# Worked steps in binder design against a discoidin domain-containing protein

The target is a discoidin domain-containing protein from Xanthomonas, and the binder is a 67-residue minibinder.

Target sequence: MHSRLKNDDSIAAAVDGDRDTFWNAPDGSHHATLELQFKQPVTFDTALSMEWLNDGQLVQKYAVEVFRDGAWVKVAQAQAIGHMKIDHFPAVTASRVRLNILSSVDAAHIREFQLFNVGAAAAR

Starting binder sequence: DDERLADMERLIRDGKARGLSVREVFVRFLERFAPRLTRRHAEYAERVFPEAFGGPVRFVILLRPPV

Backbone model:
């Protein structure tokens, strides 16, 4: 099951919002994807996901993926999202990015999916 | 609003003063502020981080997915 969003703004855009709103994966699903499509490739090395926890922690496995050369490639994965999960990885550039919920006990509830480019080296 | 921006600046500059890397400070920033970030907050952080650390940080997307 699949939801797709388009965003042609590479600078962060957030809806100032209700703290209790969240995205539902389709009813009855145990896996789902949330895809972002950018008009221009974006470069990022950090992803943040947040689960809405009022119904408990539902995500059992997820990956952050980019579409490259005709296939989805995992750049990060883990076995829980919970309140907040931050994934770090070598910078990737892509125009299609997804949060792939590989396994959940019930339809997943995602509050946030955010991408950042922090850079490889700390400056002093 | 001004208090939140000041809190963000303090977190960033204090982290630099303590010798933390930009990545570690960015993680702490996200832990504190990411649930309620707005575009204005992200733009402010994109100014303060380079002032403290010398290199750019980009907030690529802050998506609260639609219902």
């Amino acid at each position: 099951m699949h939801s797709r969003l388009k965003n042609d703004d590479s600078i962060a855009a957030a809806v100032d919002g209700d703290r209790d709103t969240f995205w539902n994966a389709p009813d009855g699903s145990h896996h789902a994807t949330l895809e972002l499509q950018f008009k221009q490739p974006v470069t990022f090395d950090t992803a943040l996901s947040m689960e809405w926890l009022n119904d408990g922690q539902l995500v059992q496995k997820y990956a952050v993926e980019v579409f490259r050369d005709g296939a989805w490639v995992k750049v990060a994965q883990a076995q829980a999202i919970g309140h907040m999960k931050i994934d770090h990885f070598p910078a990737v550039t892509a125009s299609r990015v997804r949060l792939n919920i590989l396994s959940s006990v019930d339809a997943a509830h995602i509050r946030e999916f955010q991408l950042f480019n922090v850079g490889a080296a700390a400056a002093r | 609003d001004d208090e939140r921006l000041a809190d963000m600046e303090r977190l960033i500059r204090d982290g630099k003063a303590r010798g933390l890397s930009v990545r570690e400070v960015f993680v702490r920033f996200l832990e504190r502020f990411a649930p309620r970030l707005t575009r204005r907050h992200a733009e402010y952080a994109e100014r303060v981080f380079p002032e403290a650390f010398g290199g750019p940080v980009r907030f690529v997307i802050l998506l609260r997915p639609p219902v």

Every structure and every effect described here was computed from modelled interfaces, not measured by experiment.

## Step 1: L30Y/L62V/P65A

Q: The starting design is the first reference. Leu30 lies in its helix 2, Leu62 in strand 1 and Pro65 in the loop after that strand. What does L30Y/L62V/P65A do?

A: It is expected to reduce affinity strongly, so the reference stays. In the reference, Leu30 sits against the target's Leu48, Ile86 and Phe116, Leu62 against its Ala14, Gln114 and Phe116, and Pro65 against its Trp23, Leu34 and Glu112. The variant has no reliably modelled placement, so no new contacts can be read. Tyrosine is bulkier and more polar than leucine, which may suit the greasy site at 30 poorly, but the three mutations cannot be separated.

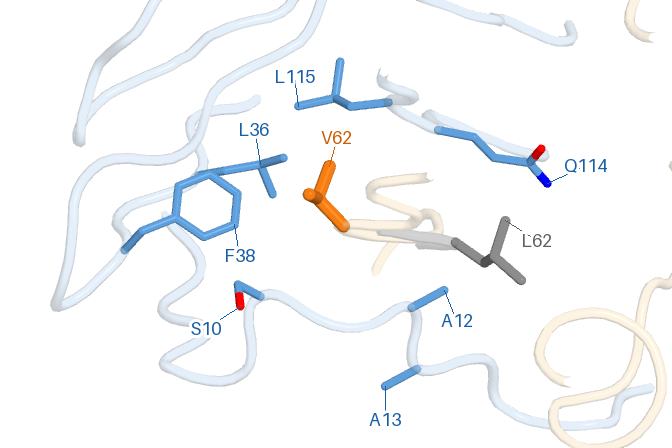
Close-up of L62V, the variant laid onto the earlier design's pose, near target residues Leu36, Phe38, Gln114 and Leu115; the old side chain is gray, the new one orange and the target blue. Each close-up shows one of several predicted models, with close polar atoms joined by dashes; the text goes by what most predictions agree on, which may be fewer bonds.

## Step 2: K16S/A42R/I61L

Q: Lys16 is in helix 1, Ala42 in helix 3 and Ile61 in strand 1. How does the starting design respond to K16S/A42R/I61L?

A: A large drop is predicted: the triple mutation is expected to reduce affinity strongly, and the reference is unchanged. Lys16 and Ala42 have no steady contact with the target. Ile61 does, lying against the target's Asn7, Leu36, Phe38, Gln114 and Leu115 while its backbone pairs with that of Leu115. The variant's position on the target is too uncertain to interpret. Leucine matches isoleucine in size but not in shape, so a poorer fit at 61 is one possible reason.

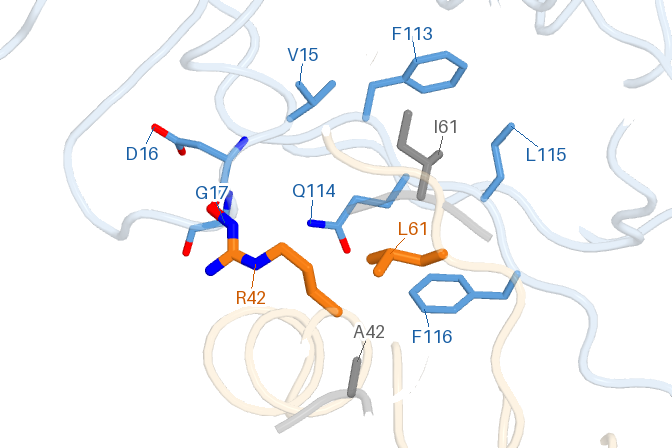
Close-up of I61L and A42R, with target residues Val15, Phe113, Gln114, Leu115 and Phe116 among those drawn.

## Step 3: L63M/R64F

Q: Leu63 and Arg64 are neighbors near the end of strand 1. What follows from L63M/R64F?

A: This pair, too, is expected to reduce affinity strongly, and the starting design remains the reference. Before the change, Leu63 covers the target's Leu5 and Leu36 and pairs through its backbone with Phe113. Arg64 forms a salt bridge with the target's Glu112, though it also lies near the like-charged Arg111. Afterwards the model gives no dependable pose. Phenylalanine can offer Glu112 neither a charge nor a side-chain hydrogen bond, which may contribute; the share due to L63M is unknown.

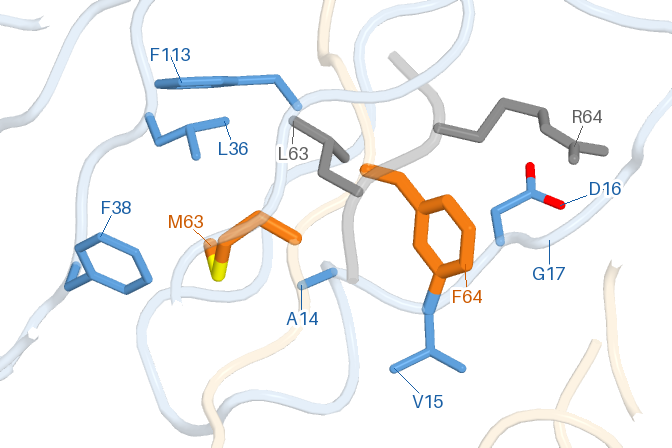
Close-up of R64F and L63M, with target residues Ala14, Leu36, Phe38 and Phe113 among those drawn.

## Step 4: L63Y/P66R

Q: Position 63 comes up again, now together with Pro66 in the loop that follows. What is the effect of L63Y/P66R on the starting design?

A: The double mutation is expected to enhance affinity, and it becomes the new reference. Tyr63 keeps the contacts of Leu63 with the target's Leu5 and Leu36, keeps the backbone pairing with Phe113, and adds side-chain contact with Leu34 and Phe113. Pro66 had rested on the target's Leu5; Arg66 only grazes Thr21 and Phe22. Nearby, Pro65 gains a backbone hydrogen bond to the target's Thr21 but leaves Leu34. The larger aromatic ring at 63 probably covers more of this hydrophobic surface, although P66R was not tested separately.

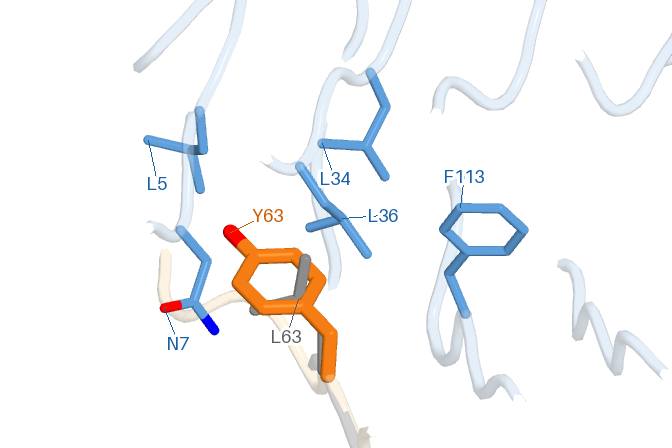
Close-up of L63Y, with target residues Leu5, Asn7, Leu34, Leu36 and Phe113.

## Step 5: R23Y/R36V/F59P

Q: Arg23 is in helix 2, Arg36 in the loop after it and Phe59 in strand 1. What does R23Y/R36V/F59P do to the new reference?

A: It is expected to reduce affinity strongly, so the Tyr63/Arg66 design is kept. There, Arg23 stacks on and hydrogen-bonds to the target's His88, Arg36 lightly brushes Arg19 and Glu112, and Phe59 covers Phe116. No trustworthy arrangement is modelled for the variant. Proline generally fits badly within a strand, so F59P may have disturbed strand 1, but the other two mutations could also matter.

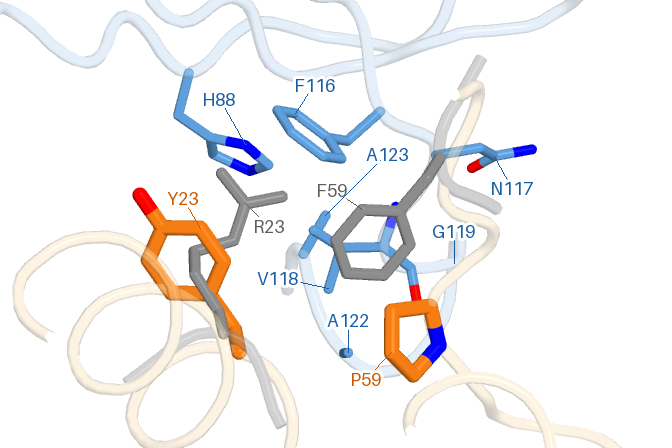
Close-up of R23Y and F59P, with target residues His88, Phe116, Asn117 and Val118 among those drawn.

## Step 6: L62T/R64K

Q: Both mutations fall in strand 1, and R64K preserves the positive charge. How does L62T/R64K compare with the reference?

A: Affinity is expected to be strongly reduced, and the reference stands. Thr62 still touches the target's Gln114 but loses Phe116. Lys64 gives up both the packing and the salt bridge that Arg64 had with the target's Glu112, and merely skims Leu5. The backbone hydrogen bonds from Ala34 to the target's Gln114 and from Pro65 to its Thr21 also disappear. Losing the partner for acidic Glu112 is a plausible part of the cost, but the two mutations are not isolated.

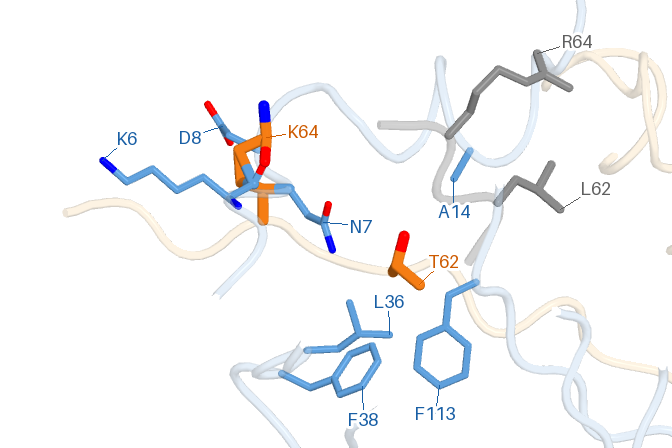
Close-up of R64K and L62T, the old binder laid onto the new pose, with target residues Asn7, Ala14, Leu36 and Phe113 among those drawn.

## Step 7: F26M

Q: Phe26 is in helix 2. What changes when F26M is made alone?

A: F26M is expected to leave affinity about the same, so the reference is not replaced. Phe26 touches the target's Phe116 and Val118; Met26 keeps only Val118. The pose shifts, and Leu62 also loses Phe116. In return, Ala34 reaches the target's Leu48, Ile61 reaches Gln114, and the backbone of Arg36 hydrogen-bonds to Glu112. Methionine is also hydrophobic, which may help explain why the swap is tolerated.

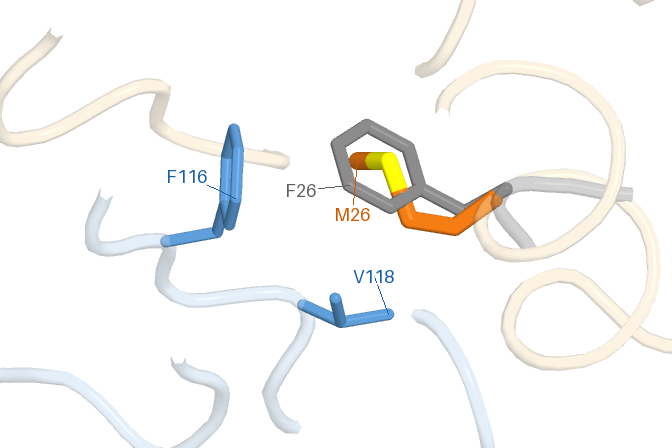
Close-up of F26M, with target residues Phe116 and Val118.

## Step 8: V57I/I61A/R64H

Q: Val57 is in the loop before strand 1; Ile61 and Arg64 are within the strand. What does V57I/I61A/R64H do?

A: The triple mutation is expected to enhance affinity and is carried forward as the reference. Ile57 keeps the target's Val118 and adds Ala121. Ala61 gives up Leu36 but retains Phe38, Leu115 and the backbone pairing with Leu115. His64 loses the salt bridge of Arg64 yet still rests on Glu112. Elsewhere, Ala34 gains the target's Leu48, while Leu62 loses Phe116 and Pro65 its hydrogen bond to Thr21. Isoleucine's slightly greater size may account for the extra reach at 57, but no single mutation can be credited with the gain.

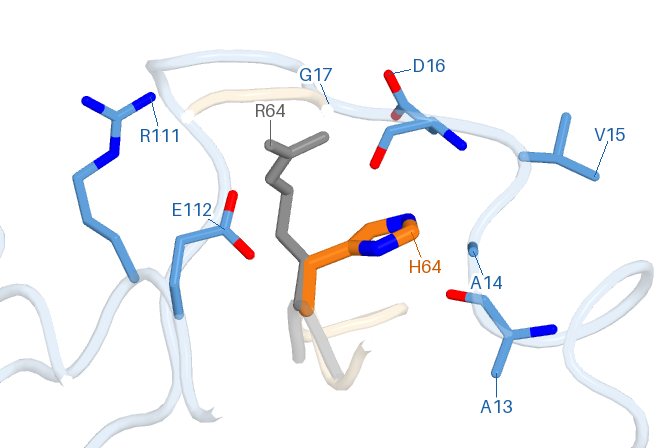
Close-up of R64H, with target residues Ala14, Val15, Arg111 and Glu112 among those drawn.

## Step 9: P65G

Q: Pro65 follows directly after strand 1. What is the result of P65G alone?

A: P65G is expected to enhance affinity, and because it is the only mutation, the predicted gain belongs to it. The design becomes the reference. Pro65 had packed against the target's Trp23 and Arg111. Gly65 instead pairs backbone to backbone with Arg111, and the binder's Tyr63 now reaches Trp23. Glycine lacks the ring that restricts proline's backbone, which probably makes this pairing easier.

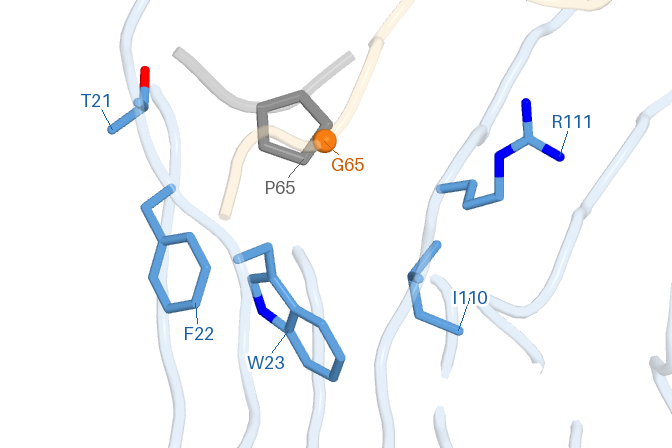
Close-up of P65G, with target residues Thr21, Phe22, Trp23, Ile110 and Arg111.

## Step 10: L30I/F59L

Q: Leu30 in helix 2 and Phe59 in strand 1 both change to other hydrophobic residues. How does L30I/F59L fare?

A: It is expected to reduce affinity strongly, and the reference remains. Yet Ile30 still meets the target's Leu48, Ile86 and Phe116, and Leu59 still meets Phe116. The only listed loss is between the binder's Pro35 and the target's Met84. These contacts do not explain so large a drop, nor do they show which mutation causes it.

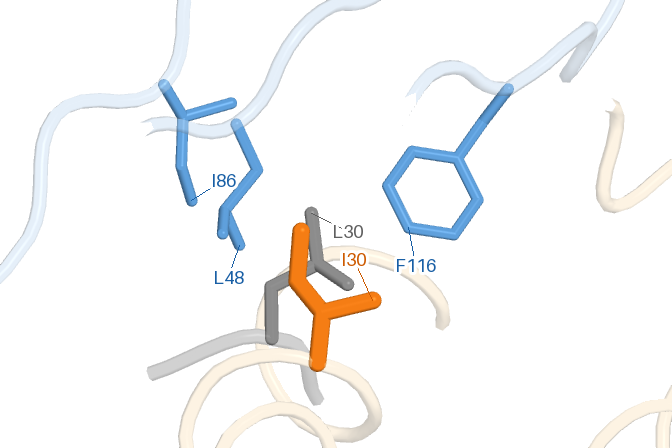
Close-up of L30I, with target residues Leu48, Ile86 and Phe116.

## Step 11: L30K/R39K/H64F

Q: The sites are helix 2, helix 3 and strand 1. What does L30K/R39K/H64F do to the reference?

A: A strong reduction in affinity is expected, so nothing is carried forward. Leu30 had covered the target's Leu48, Ile86 and Phe116, Arg39 had only grazed Ala14, and His64 had both packed against and hydrogen-bonded to Glu112. The new complex cannot be placed with confidence. Lysine would bring a positive charge to the hydrophobic patch under position 30, a likely penalty, though H64F and R39K are mixed in.

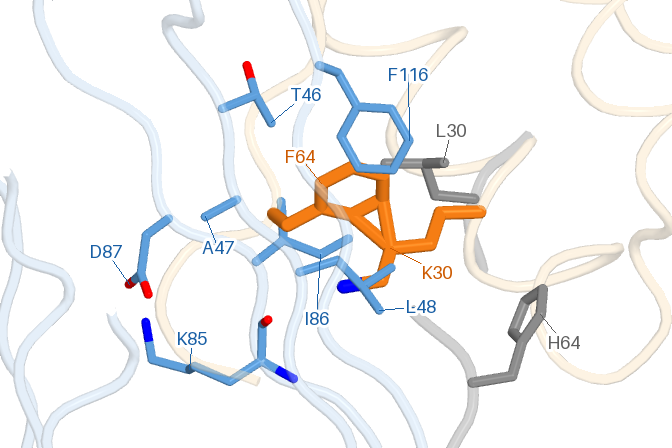
Close-up of H64F and L30K, the variant laid onto the earlier design's pose, with target residues Leu48, Ile86 and Phe116 among those drawn.

## Step 12: E31T/R36L/G54A

Q: Glu31 is in helix 2, Arg36 in the next loop and Gly54 in the loop after helix 3. What is the outcome of E31T/R36L/G54A?

A: The mutations together are expected to reduce affinity strongly; the reference is kept. Glu31 had slight contact with the target's Met84 and Ile86, and Gly54 with Arg124. Arg36 sits near the like-charged Arg111 while its backbone hydrogen-bonds to Glu112. No usable pose emerges for the variant, and these modest contacts do not account for the size of the loss.

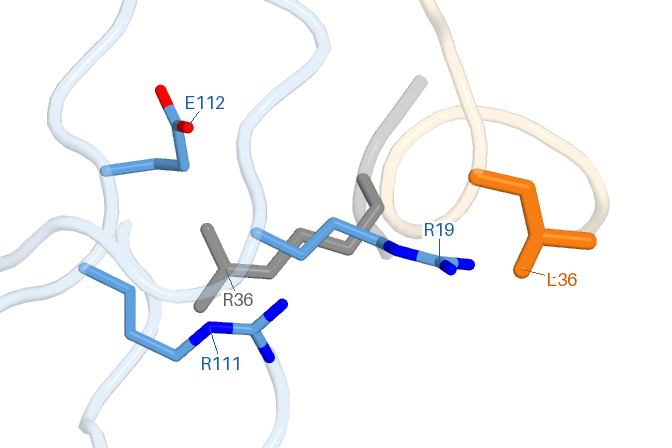
Close-up of R36L, with target residues Arg19, Arg111 and Glu112.

## Step 13: S21E/R39E/L62Q

Q: Ser21 is in the loop before helix 2, Arg39 in helix 3 and Leu62 in strand 1. What happens with S21E/R39E/L62Q?

A: It is expected to reduce affinity, less drastically than the previous step, and the reference stays. Glu21, at a site with no steady contact before, brushes the target's Arg124. Glu39 trades a faint touch on Ala14 for one on Lys6, and Gln62 still packs against Gln114. The pose shifts, and Pro35 loses the target's Met84. Opposite charges now lie near each other at 21 and 39, but these weak contacts perhaps do not repay the shift.

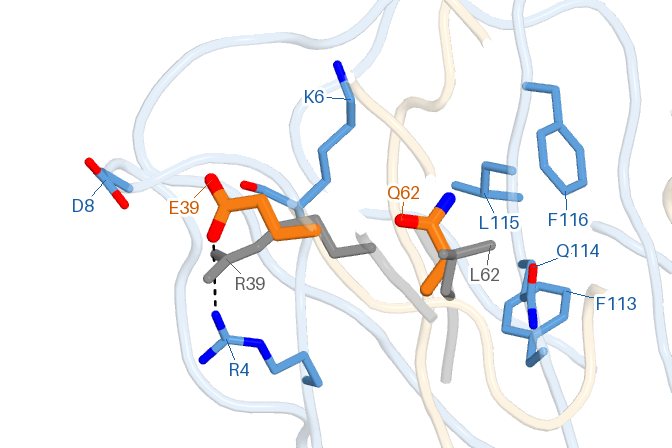
Close-up of L62Q and R39E, with target residues Lys6, Gln114, Leu115 and Phe116 among those drawn.

## Step 14: E31L/F53V

Q: Glu31 is in helix 2 and Phe53 in helix 3. What does E31L/F53V do?

A: The pair is expected to reduce affinity strongly, leaving the reference in place. Glu31 had only light contact with the target's Met84 and Ile86, and Phe53 with Arg124. The variant does not settle into a credible modelled pose, and such slight contacts leave the result unexplained.

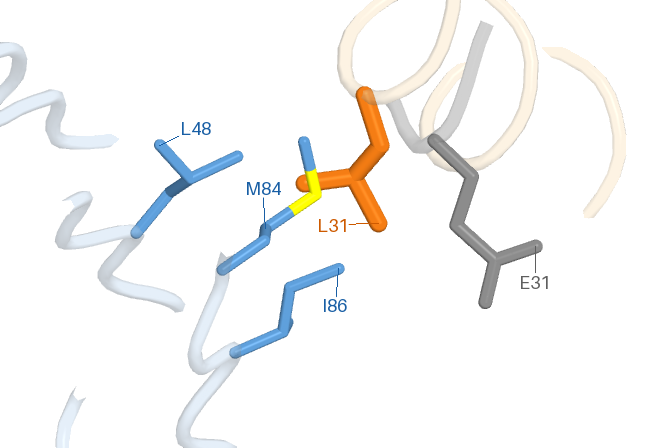
Close-up of E31L, the variant laid onto the earlier design's pose, with target residues Leu48, Met84 and Ile86.

## Step 15: R36H/G55M

Q: Arg36 and Gly55 both lie in loops. How does R36H/G55M compare?

A: It is expected to reduce affinity, and the reference is retained. His36 loses the backbone hydrogen bond to the target's Glu112 and only skims Gly17 and Arg19. Met55 gains Gly119 and Ala121, and Leu62 regains Phe116, but Val22 leaves Ala121 and Tyr63 leaves Trp23. The losses may outweigh the new hydrophobic contact; the separate effects are unknown.

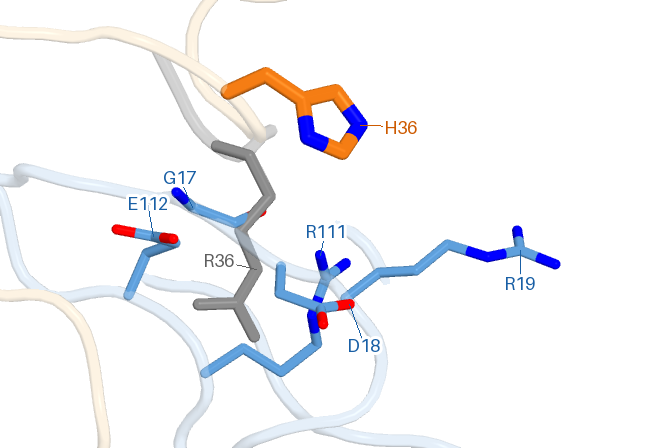
Close-up of R36H, with target residues Gly17, Asp18, Arg19, Arg111 and Glu112.

## Step 16: R39K

Q: Arg39 is in helix 3. What does R39K do alone?

A: R39K is expected to reduce affinity, so the reference is unchanged. Arg39 had just touched the target's Ala14, and Lys39 has no steady contact. The positive charge is preserved, so charge alone does not explain the loss, and the faint lost contact is thin evidence.

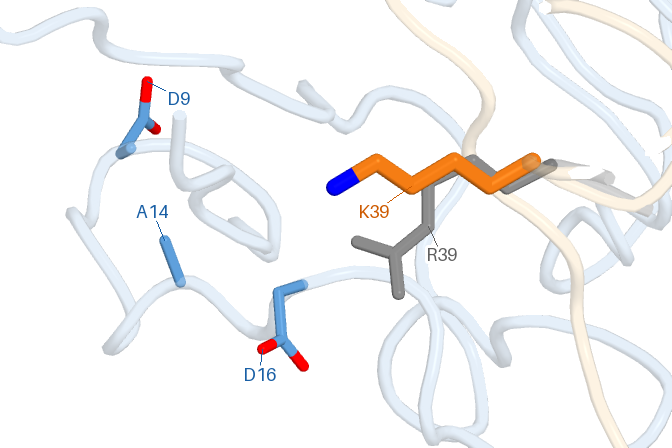
Close-up of R39K, with target residues Asp9, Ala14 and Asp16.

## The final design

The best design overall is the one from step 9, carrying V57I/I61A/L63Y/R64H/P65G/P66R. It is expected to bind with much greater affinity than the starting design.

Final binder sequence: DDERLADMERLIRDGKARGLSVREVFVRFLERFAPRLTRRHAEYAERVFPEAFGGPIRFVALYHGRV

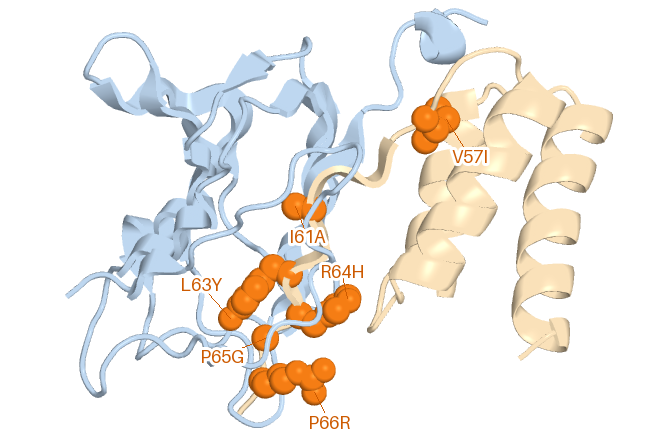
The whole final complex, target pale blue and binder pale orange, with the side chains that differ from the start as orange spheres.

## What this target wants from a binder

The predictions favor a hydrophobic helix 2 alongside a strand 1 that pairs with the target's backbone. At 30, leucine facing the target's Leu48, Ile86 and Phe116 is the safest choice: tyrosine, isoleucine and lysine all appear in strongly weakened combinations. Position 26 is more forgiving, since methionine alone is nearly neutral.

In the strand, tyrosine at 63 suits the hydrophobic surface formed by the target's Leu5, Trp23, Leu34, Leu36 and Phe113. Position 64 should engage Glu112, and histidine does so in the best design; phenylalanine and lysine appear only in losing combinations. Alanine is accepted at 61, phenylalanine is best kept at 59, and leucine at 62, though all the evidence at these sites comes from combined mutations. At 65, glycine has the clearest support, because it was tested alone and gains backbone pairing with Arg111.

Arginine is favored at 39, where lysine alone is worse, and tentatively at 36, where every replacement came with other mutations. Things to avoid are a charge against the Leu48, Ile86 and Phe116 patch, proline within strand 1, and the assumption that a residue with few contacts is free to change: the combinations altering Glu31 are predicted to fail badly for reasons the contacts do not reveal.